Tuning a minibinder against a phasin domain

A binder for this site faced a helical surface where greasy leucines, valines and a methionine lay among amides and acids. It had to cover the hydrocarbon without leaving polar groups stranded from both water and a partner. The target was a phasin domain-containing protein from Betaproteobacteria, and the binder had 64 residues. All structures and binding outcomes here were predicted by computer modelling, and none was measured.

Target sequence: MSGWIGNSQAPEAVAEEATLSRFLEVGLQPVEARVAALERHGTDWLHTLIEEICEVEPPDAPNPAELAAWWGDLRANYTQWNQHLMQATLTLHEERQAEPISRFIGECPWRPLVDVARDVRAEVADAR

Starting binder: MSSPYEKFKEKVIKELKENGVYVKENIEQLDYNYKLLKDKGLSDEEIVEIFELFWKHKKKLFKR

A model of the two together, with the target as the first chain:
């Protein structure tokens, strides 16, 4: 963490570092907002964040506009997997079938969604 | 008067806004899923039960 001295950097600001929440929020904004975020933060923070949360290969040496477009595509992919998670949760809850959520856990590239899936599966198993 | 689903949606919107992640597309996806489950014949109460289970764990992703 470069320059992470912590509490002396923006005394009234909440954290401005790359987070899942910022990725999700800005990823739904117009492409110009994504470009502005990349220009403000540099491009390495997005690559570092995505490597932590998703199994995906970044584009080779992209300019900010290409990276902003990729960000939007990834955000859409996250939404699609979130939809798959909801469907797996329905099947688990209504039909008592764990196979779809277990398959989701093995196939989904988004680690945060896999974590949710594991917790949902465990809770339903405990309640039964 | 608010249905059980509308009350749940208001809660989610409030929590998303508090965490800086509210955009209308997040709610459009929730509405889409609600319609799918209504079309399958589930009641509002049944749907909200599933959505509460999902939301309970999903909201942890905001690093709380």
């Amino acid at each position: 963490m470069s320059g992470w001295i912590g509490n002396s950097q923006a005394p009234e600001a909440v954290a401005e570092e790359a987070t899942l929440s910022r990725f999700l929020e800005v990823g739904l904004q117009p492409v110009e907002a994504r470009v502005a975020a990349l220009e403000r933060h540099g491009t390495d923070w997005l690559h570092t964040l995505i490597e932590e949360i998703c199994e995906v290969e970044p584009p080779d040496a992209p300019n900010p506009a290409e990276l902003a477009a990729w960000w939007g595509d990834l955000r859409a992919n996250y939404t699609q997997w979130n939809q798959h998670l909801m469907q797996a949760t329905l099947t688990l809850h209504e039909e008592r079938q764990a196979e779809p959520i277990s398959r989701f856990i093995g196939e989904c590239p988004w680690r945060p969604l896999v974590d949710v899936a594991r917790d949902v599966r465990a809770e339903v198993a405990d309640a039964r | 008067m608010s249905s059980p689903y509308e009350k749940f949606k208001e809660k989610v919107i409030k929590e998303l806004k508090e965490n800086g992640v509210y955009v209308k597309e997040n709610i459009e996806q929730l509405d889409y899923n609600y319609k799918l489950l209504k079309d399958k014949g589930l009641s509002d109460e049944e749907i909200v039960e599933i959505f509460e289970l999902f939301w309970k764990h999903k909201k942890k992703l905001f690093k709380r």

Round 1. Q29->N/H57->F changed two hydrogen-bonding residues. Binder Q29, in helix 2, bonded to target N82 and the T79 backbone; H57, in helix 3, lay against target D119 and V120 and bonded to E123. Introducing the pair brought a decline in predicted binding. The shorter N29 held no lasting contact, and F57 kept its neighbours but could not hydrogen-bond. Either loss may have mattered.

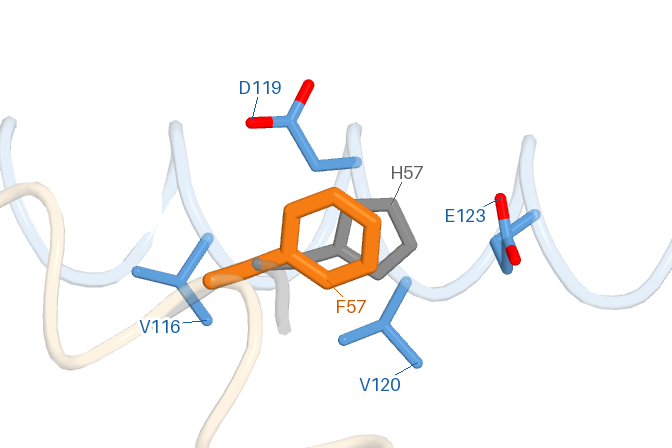
H57->F beside target V116, D119, V120 and E123, with the old side chain gray, the new one orange and target residues blue. Only one of the repeated predictions is pictured each time, with dashes for its possible hydrogen bonds; some don't hold up in repeat predictions, and the text doesn't count them.

Round 2. V21->T/I50->N/H57->M altered binder H57, the loop residue V21 beside target S21, and I50, which rested on target L90, H93 and E94. It yielded a binder predicted to grip far less firmly than the starting design. No reliable bound arrangement emerged. An amide was plausibly a poor cover for the target's leucine, though the three mutations could not be separated.

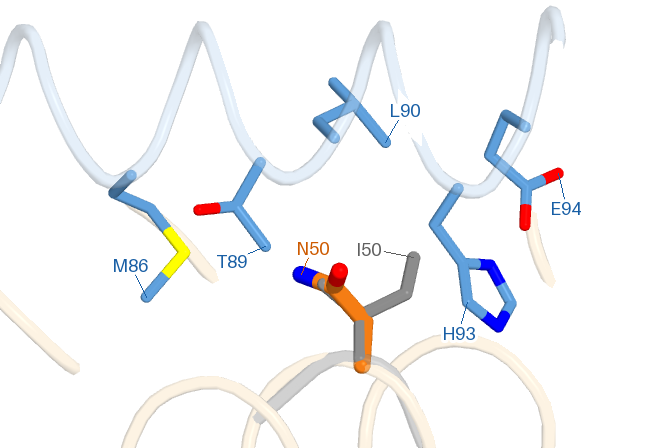
I50->N, overlaid on the earlier design's pose, near target L90, H93 and E94.

Round 3. Q29->S/E49->A/F54->A shortened binder Q29, E49 beside target H93, and F54 over target L85 and M86. The variant looked like a far worse binder in the model. S29 lost its partners, both alanines only grazed the target, and binder N33 lost its bond to target Q83. Removing the ring probably left a hydrophobic patch underfilled, on top of the polar losses.

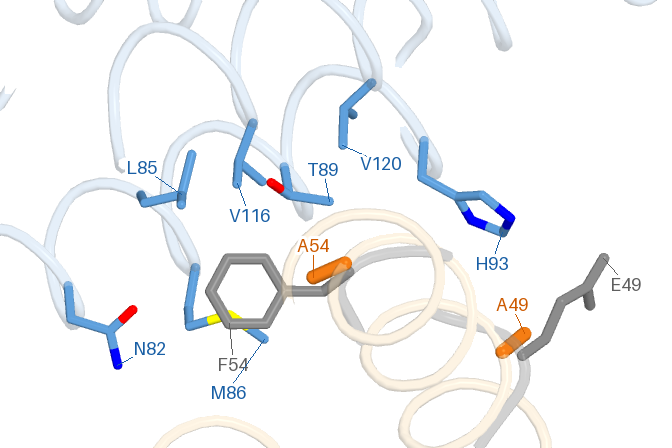
F54->A and E49->A near target L85, M86 and H93.

Round 4. Q29->N/K56->D/H57->I revisited binder Q29 and H57 and replaced K56, which formed a salt bridge with target E123. The binder carrying them was predicted to underperform the starting design badly and could not be placed with confidence. Target E123 had likely lost two partners while gaining a repulsive acidic neighbour.

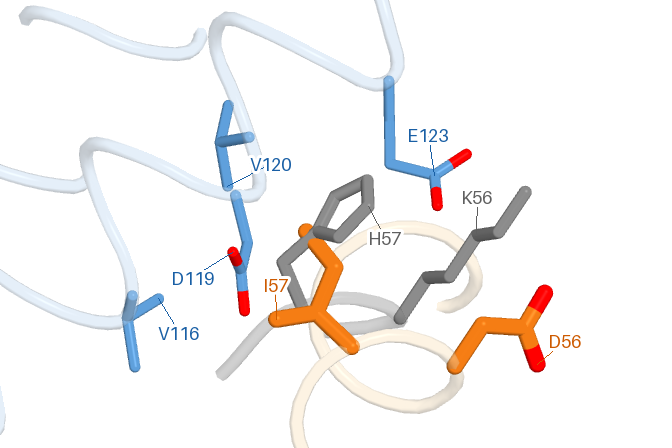
H57->I and K56->D near target D119, V120 and E123.

Round 5. L36->M changed a helix 2 residue that only brushed target Q83. The model suggested it left the binder about equally potent. M36 was just as peripheral, so exchanging similar hydrophobic side chains probably mattered little. The starting design remained the best so far.

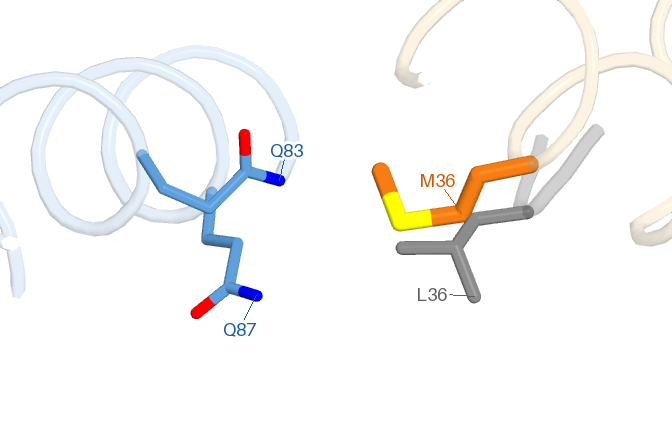
L36->M near target Q83 and Q87.

Round 6. V21->A/E25->W/K63->E changed binder V21, beside target S21; E25, which skimmed target L28; and K63, which had no regular partner. I'd call the set a winner for predicted binding, and it was carried forward. W25 spread across target L28, Y78, T79 and N82 and hydrogen-bonded to T79. A21 met target L28 and made a backbone bond to target E25, while E63 stayed free. The broad indole was a plausible contributor, but was never tested alone.

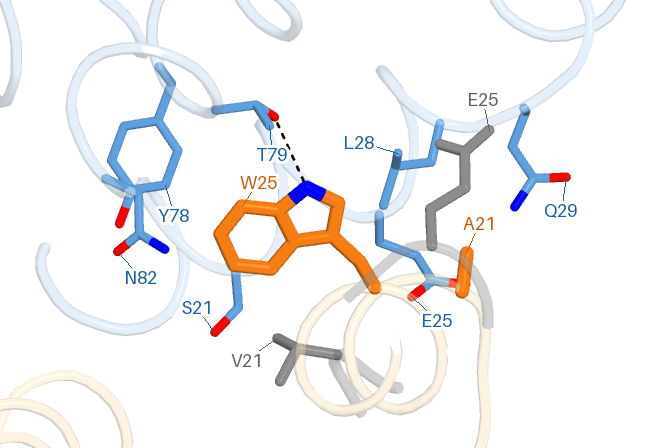
E25->W and V21->A among target S21, E25, L28, Y78, T79 and N82.

Round 7. Y22->P replaced a binder loop residue that touched target L24 and E25 and made a backbone bond to the latter. Introducing it improved predicted binding, and it was kept. P22 lost that bond but nestled against target S21, L24 and E25, and binder W25 now reached target L24. Proline restricts the backbone, so it may have held the loop in a shape that fitted.

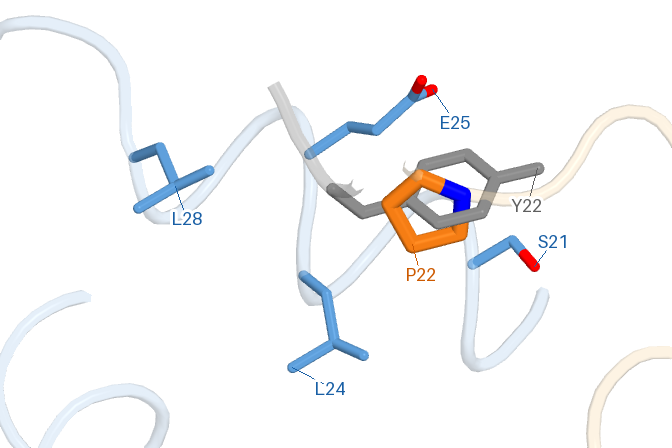
Y22->P beside target S21, L24, E25 and L28.

Round 8. P22->Q/F54->Y exchanged that proline and added a hydroxyl to the binder ring covering target L85 and M86. It yielded a binder expected to grip about as firmly as the best design so far, and was not kept. Y54 retained its packing and bonded to target N82. Q22 touched target L28 instead, while binder W25 and F62 lost target L24. A gain and a loss may have cancelled.

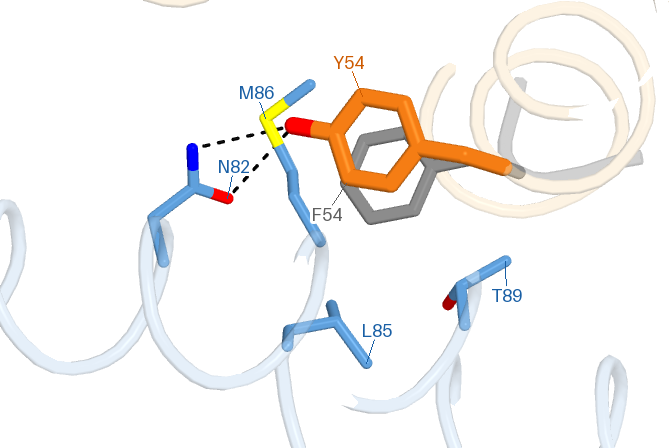
F54->Y beside target N82, L85, M86 and T89.

Round 9. P22->Y/Q29->K/H57->E changed the binder's loop proline, Q29 (now bonded to target Q83) and H57 (still bonded to target E123). The variant looked like a far worse binder in the prediction, with no trustworthy pose. Placing a carboxylate between target D119 and E123 probably caused repulsion, although undoing the proline may also have hurt.

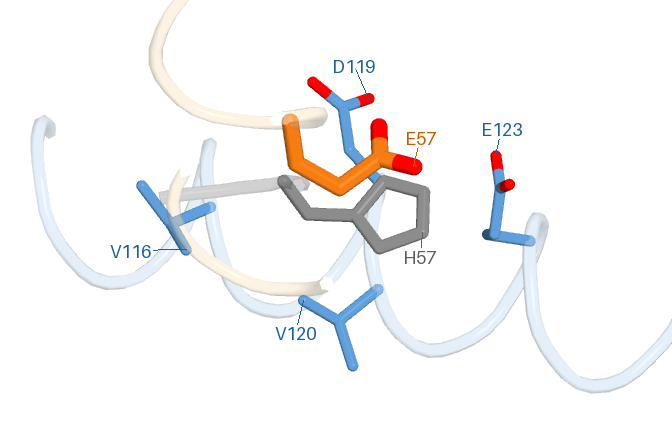
H57->E near target V116, D119, V120 and E123.

Round 10. W25->E/L37->M/F54->H replaced the binder's broad tryptophan, L37 against target L90, and F54 over target L85 and M86. This binder roughly matched the best design so far in predicted binding and was set aside. E25 covered less surface but bonded to target T79 and formed a salt bridge with R75. M37 touched target M86 as well as L90, and H54 kept the ring's contacts. Tryptophan thus seemed replaceable, at least in this combination.

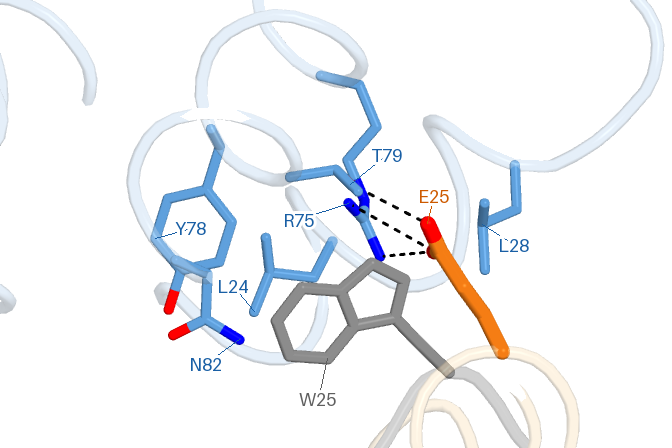
W25->E among target L24, L28, R75, Y78, T79 and N82.

Round 11. A21->Y/Q29->E/Y32->R changed binder A21, by now only lightly touching target S21 and E25, along with Q29 and Y32, which both met target Q83. The model suggested they made the binder less potent. E29 bonded to target N82, but Y21 found no stable partner and R32 made only glancing contact. Binder P22 lost target S21 and L24, and W25 lost target Y78, so this end of the interface appeared to have loosened.

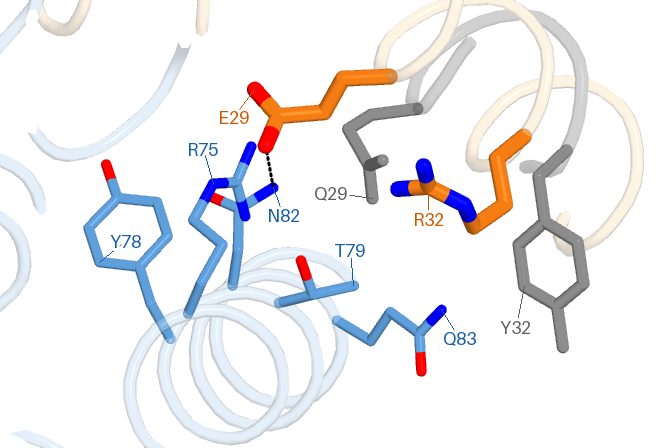
Q29->E and Y32->R near target T79, N82 and Q83.

Round 12. I50->Q/L53->H/H57->Y altered binder I50, H57 and L53, whose side chain spanned target T89, H93, V120, E123 and V124. I'd call the set a heavy loser for predicted binding. H53 retained only target H93, which Q50 lost. Y57 still bonded to target E123, but binder K60 lost its salt bridge to target D119. Uncovering the target's valines was one likely cost.

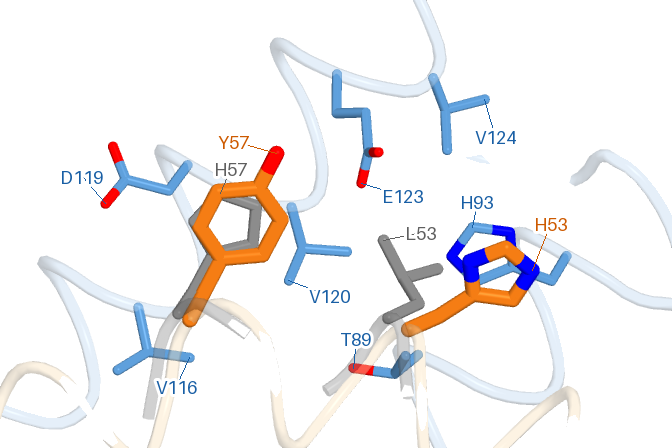
H57->Y and L53->H near target H93, D119, V120, E123 and V124.

Round 13. F54->Y/L61->H changed the binder ring over target L85 and M86, and the leucine touching target L20, P112 and V116. Introducing them improved predicted binding, and both were kept. Y54 again bonded to target N82, as did binder Q29. H61 sat against target P112 and D115, where a polar ring may have suited the acid. Since Y54 had also appeared in the neutral round 8, with a different companion, neither mutation could take sole credit.

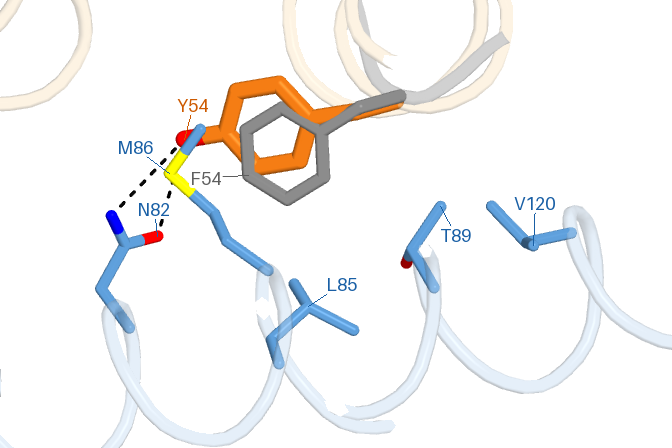
F54->Y among target N82, L85, M86, T89 and V120.

Round 14. L53->K/H57->Y/R64->K replaced binder L53 and H57, which shared target V120 and E123, and the unengaged terminal R64. It yielded a binder predicted to grip far less firmly than the best design so far. K53 touched only target H93, Y57 lost target V116 and the bond to E123, and K64 stayed free. As in round 12, a polar residue at position 53 apparently could not cover the valines, but Y57 accompanied it both times.

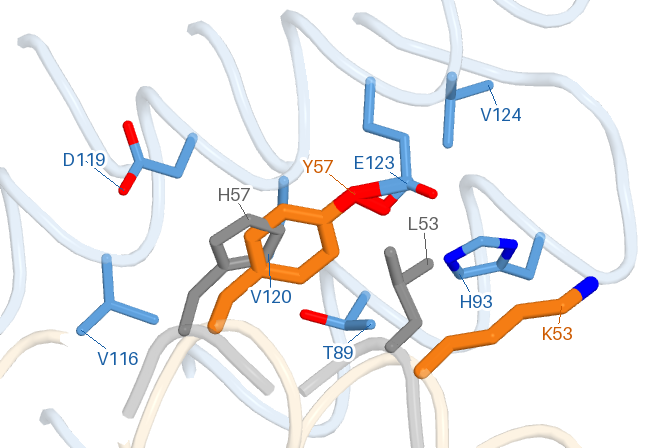
H57->Y and L53->K near target H93, V116, V120, E123 and V124.

Round 15. L37->Y/E49->K/Y54->R changed binder L37 on target L90, E49 at the fringe of target H93, and Y54 on target N82, L85 and M86. The variant looked like a far worse binder computationally, and its placement was uncertain. Arginine may have forced a charge onto the greasy patch, or the bulkier Y37 may have crowded it.

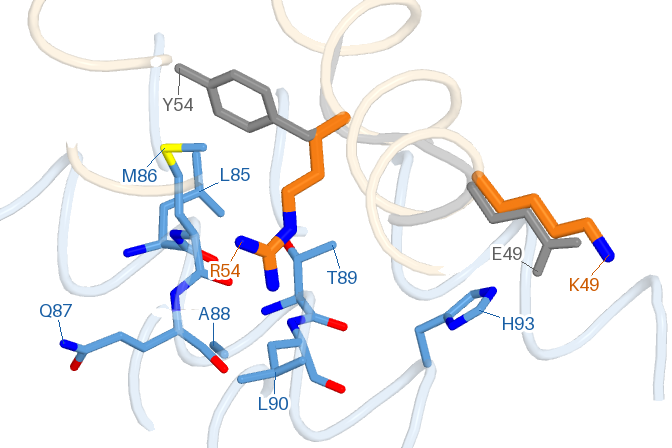
Y54->R and E49->K, overlaid on the earlier design's pose, near target L85, M86, T89 and H93.

Round 16. H57->W enlarged the binder ring that lay on target V116, D119 and V120 and bonded to E123. This binder was predicted to underperform the best design so far by a wide margin. W57 preserved all those contacts, so the local picture did not explain the result. Farther away, binder P22 lost target S21, W25 lost target L24, and Q29 lost its bond to target N82. The larger ring may have shifted the whole binder.

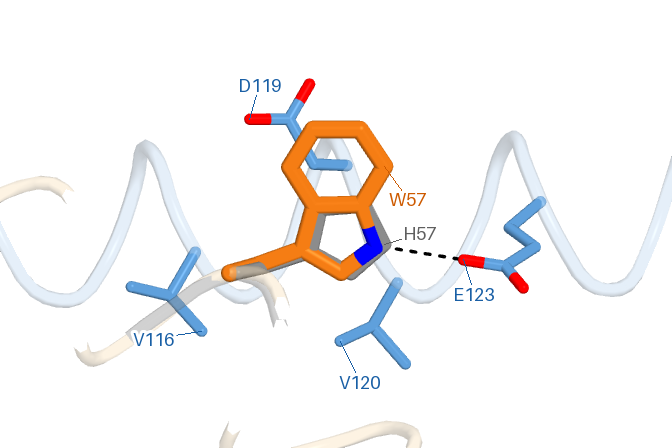
H57->W beside target V116, D119, V120 and E123.

The overall best design came from round 13 and carried V21->A/Y22->P/E25->W/F54->Y/L61->H/K63->E. It was predicted to bind far better than the start, with a confidently modelled interface.

Final binder: MSSPYEKFKEKVIKELKENGAPVKWNIEQLDYNYKLLKDKGLSDEEIVEIFELYWKHKKKHFER

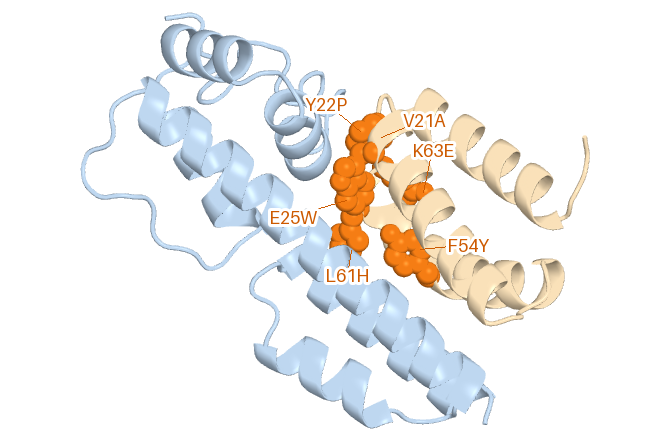
The final complex, with the target pale blue, the binder pale orange and side chains that differ from the start as orange spheres.

For this target, the predictions favored a hydrophobic centre with polar partners around it. Binder I50 and L53 covered the stretch from target L90 to V124, while position 54 suited a ring over target L85 and M86, with tyrosine also reaching N82. Binder K56, H57 and K60 complemented target D119 and E123, and H61 lay beside D115. At the other end, the models favored proline at binder position 22, supported by W25 near target L24, L28 and Y78, and by Q29 long enough to hydrogen-bond.

The predictions argued against acids at binder positions 56 and 57, polar replacements at 50 and 53, and alanine or arginine at 54, though those warnings came from combined mutations. Histidine looked best left at 57: every variant replacing it was predicted to bind worse, including tryptophan on its own.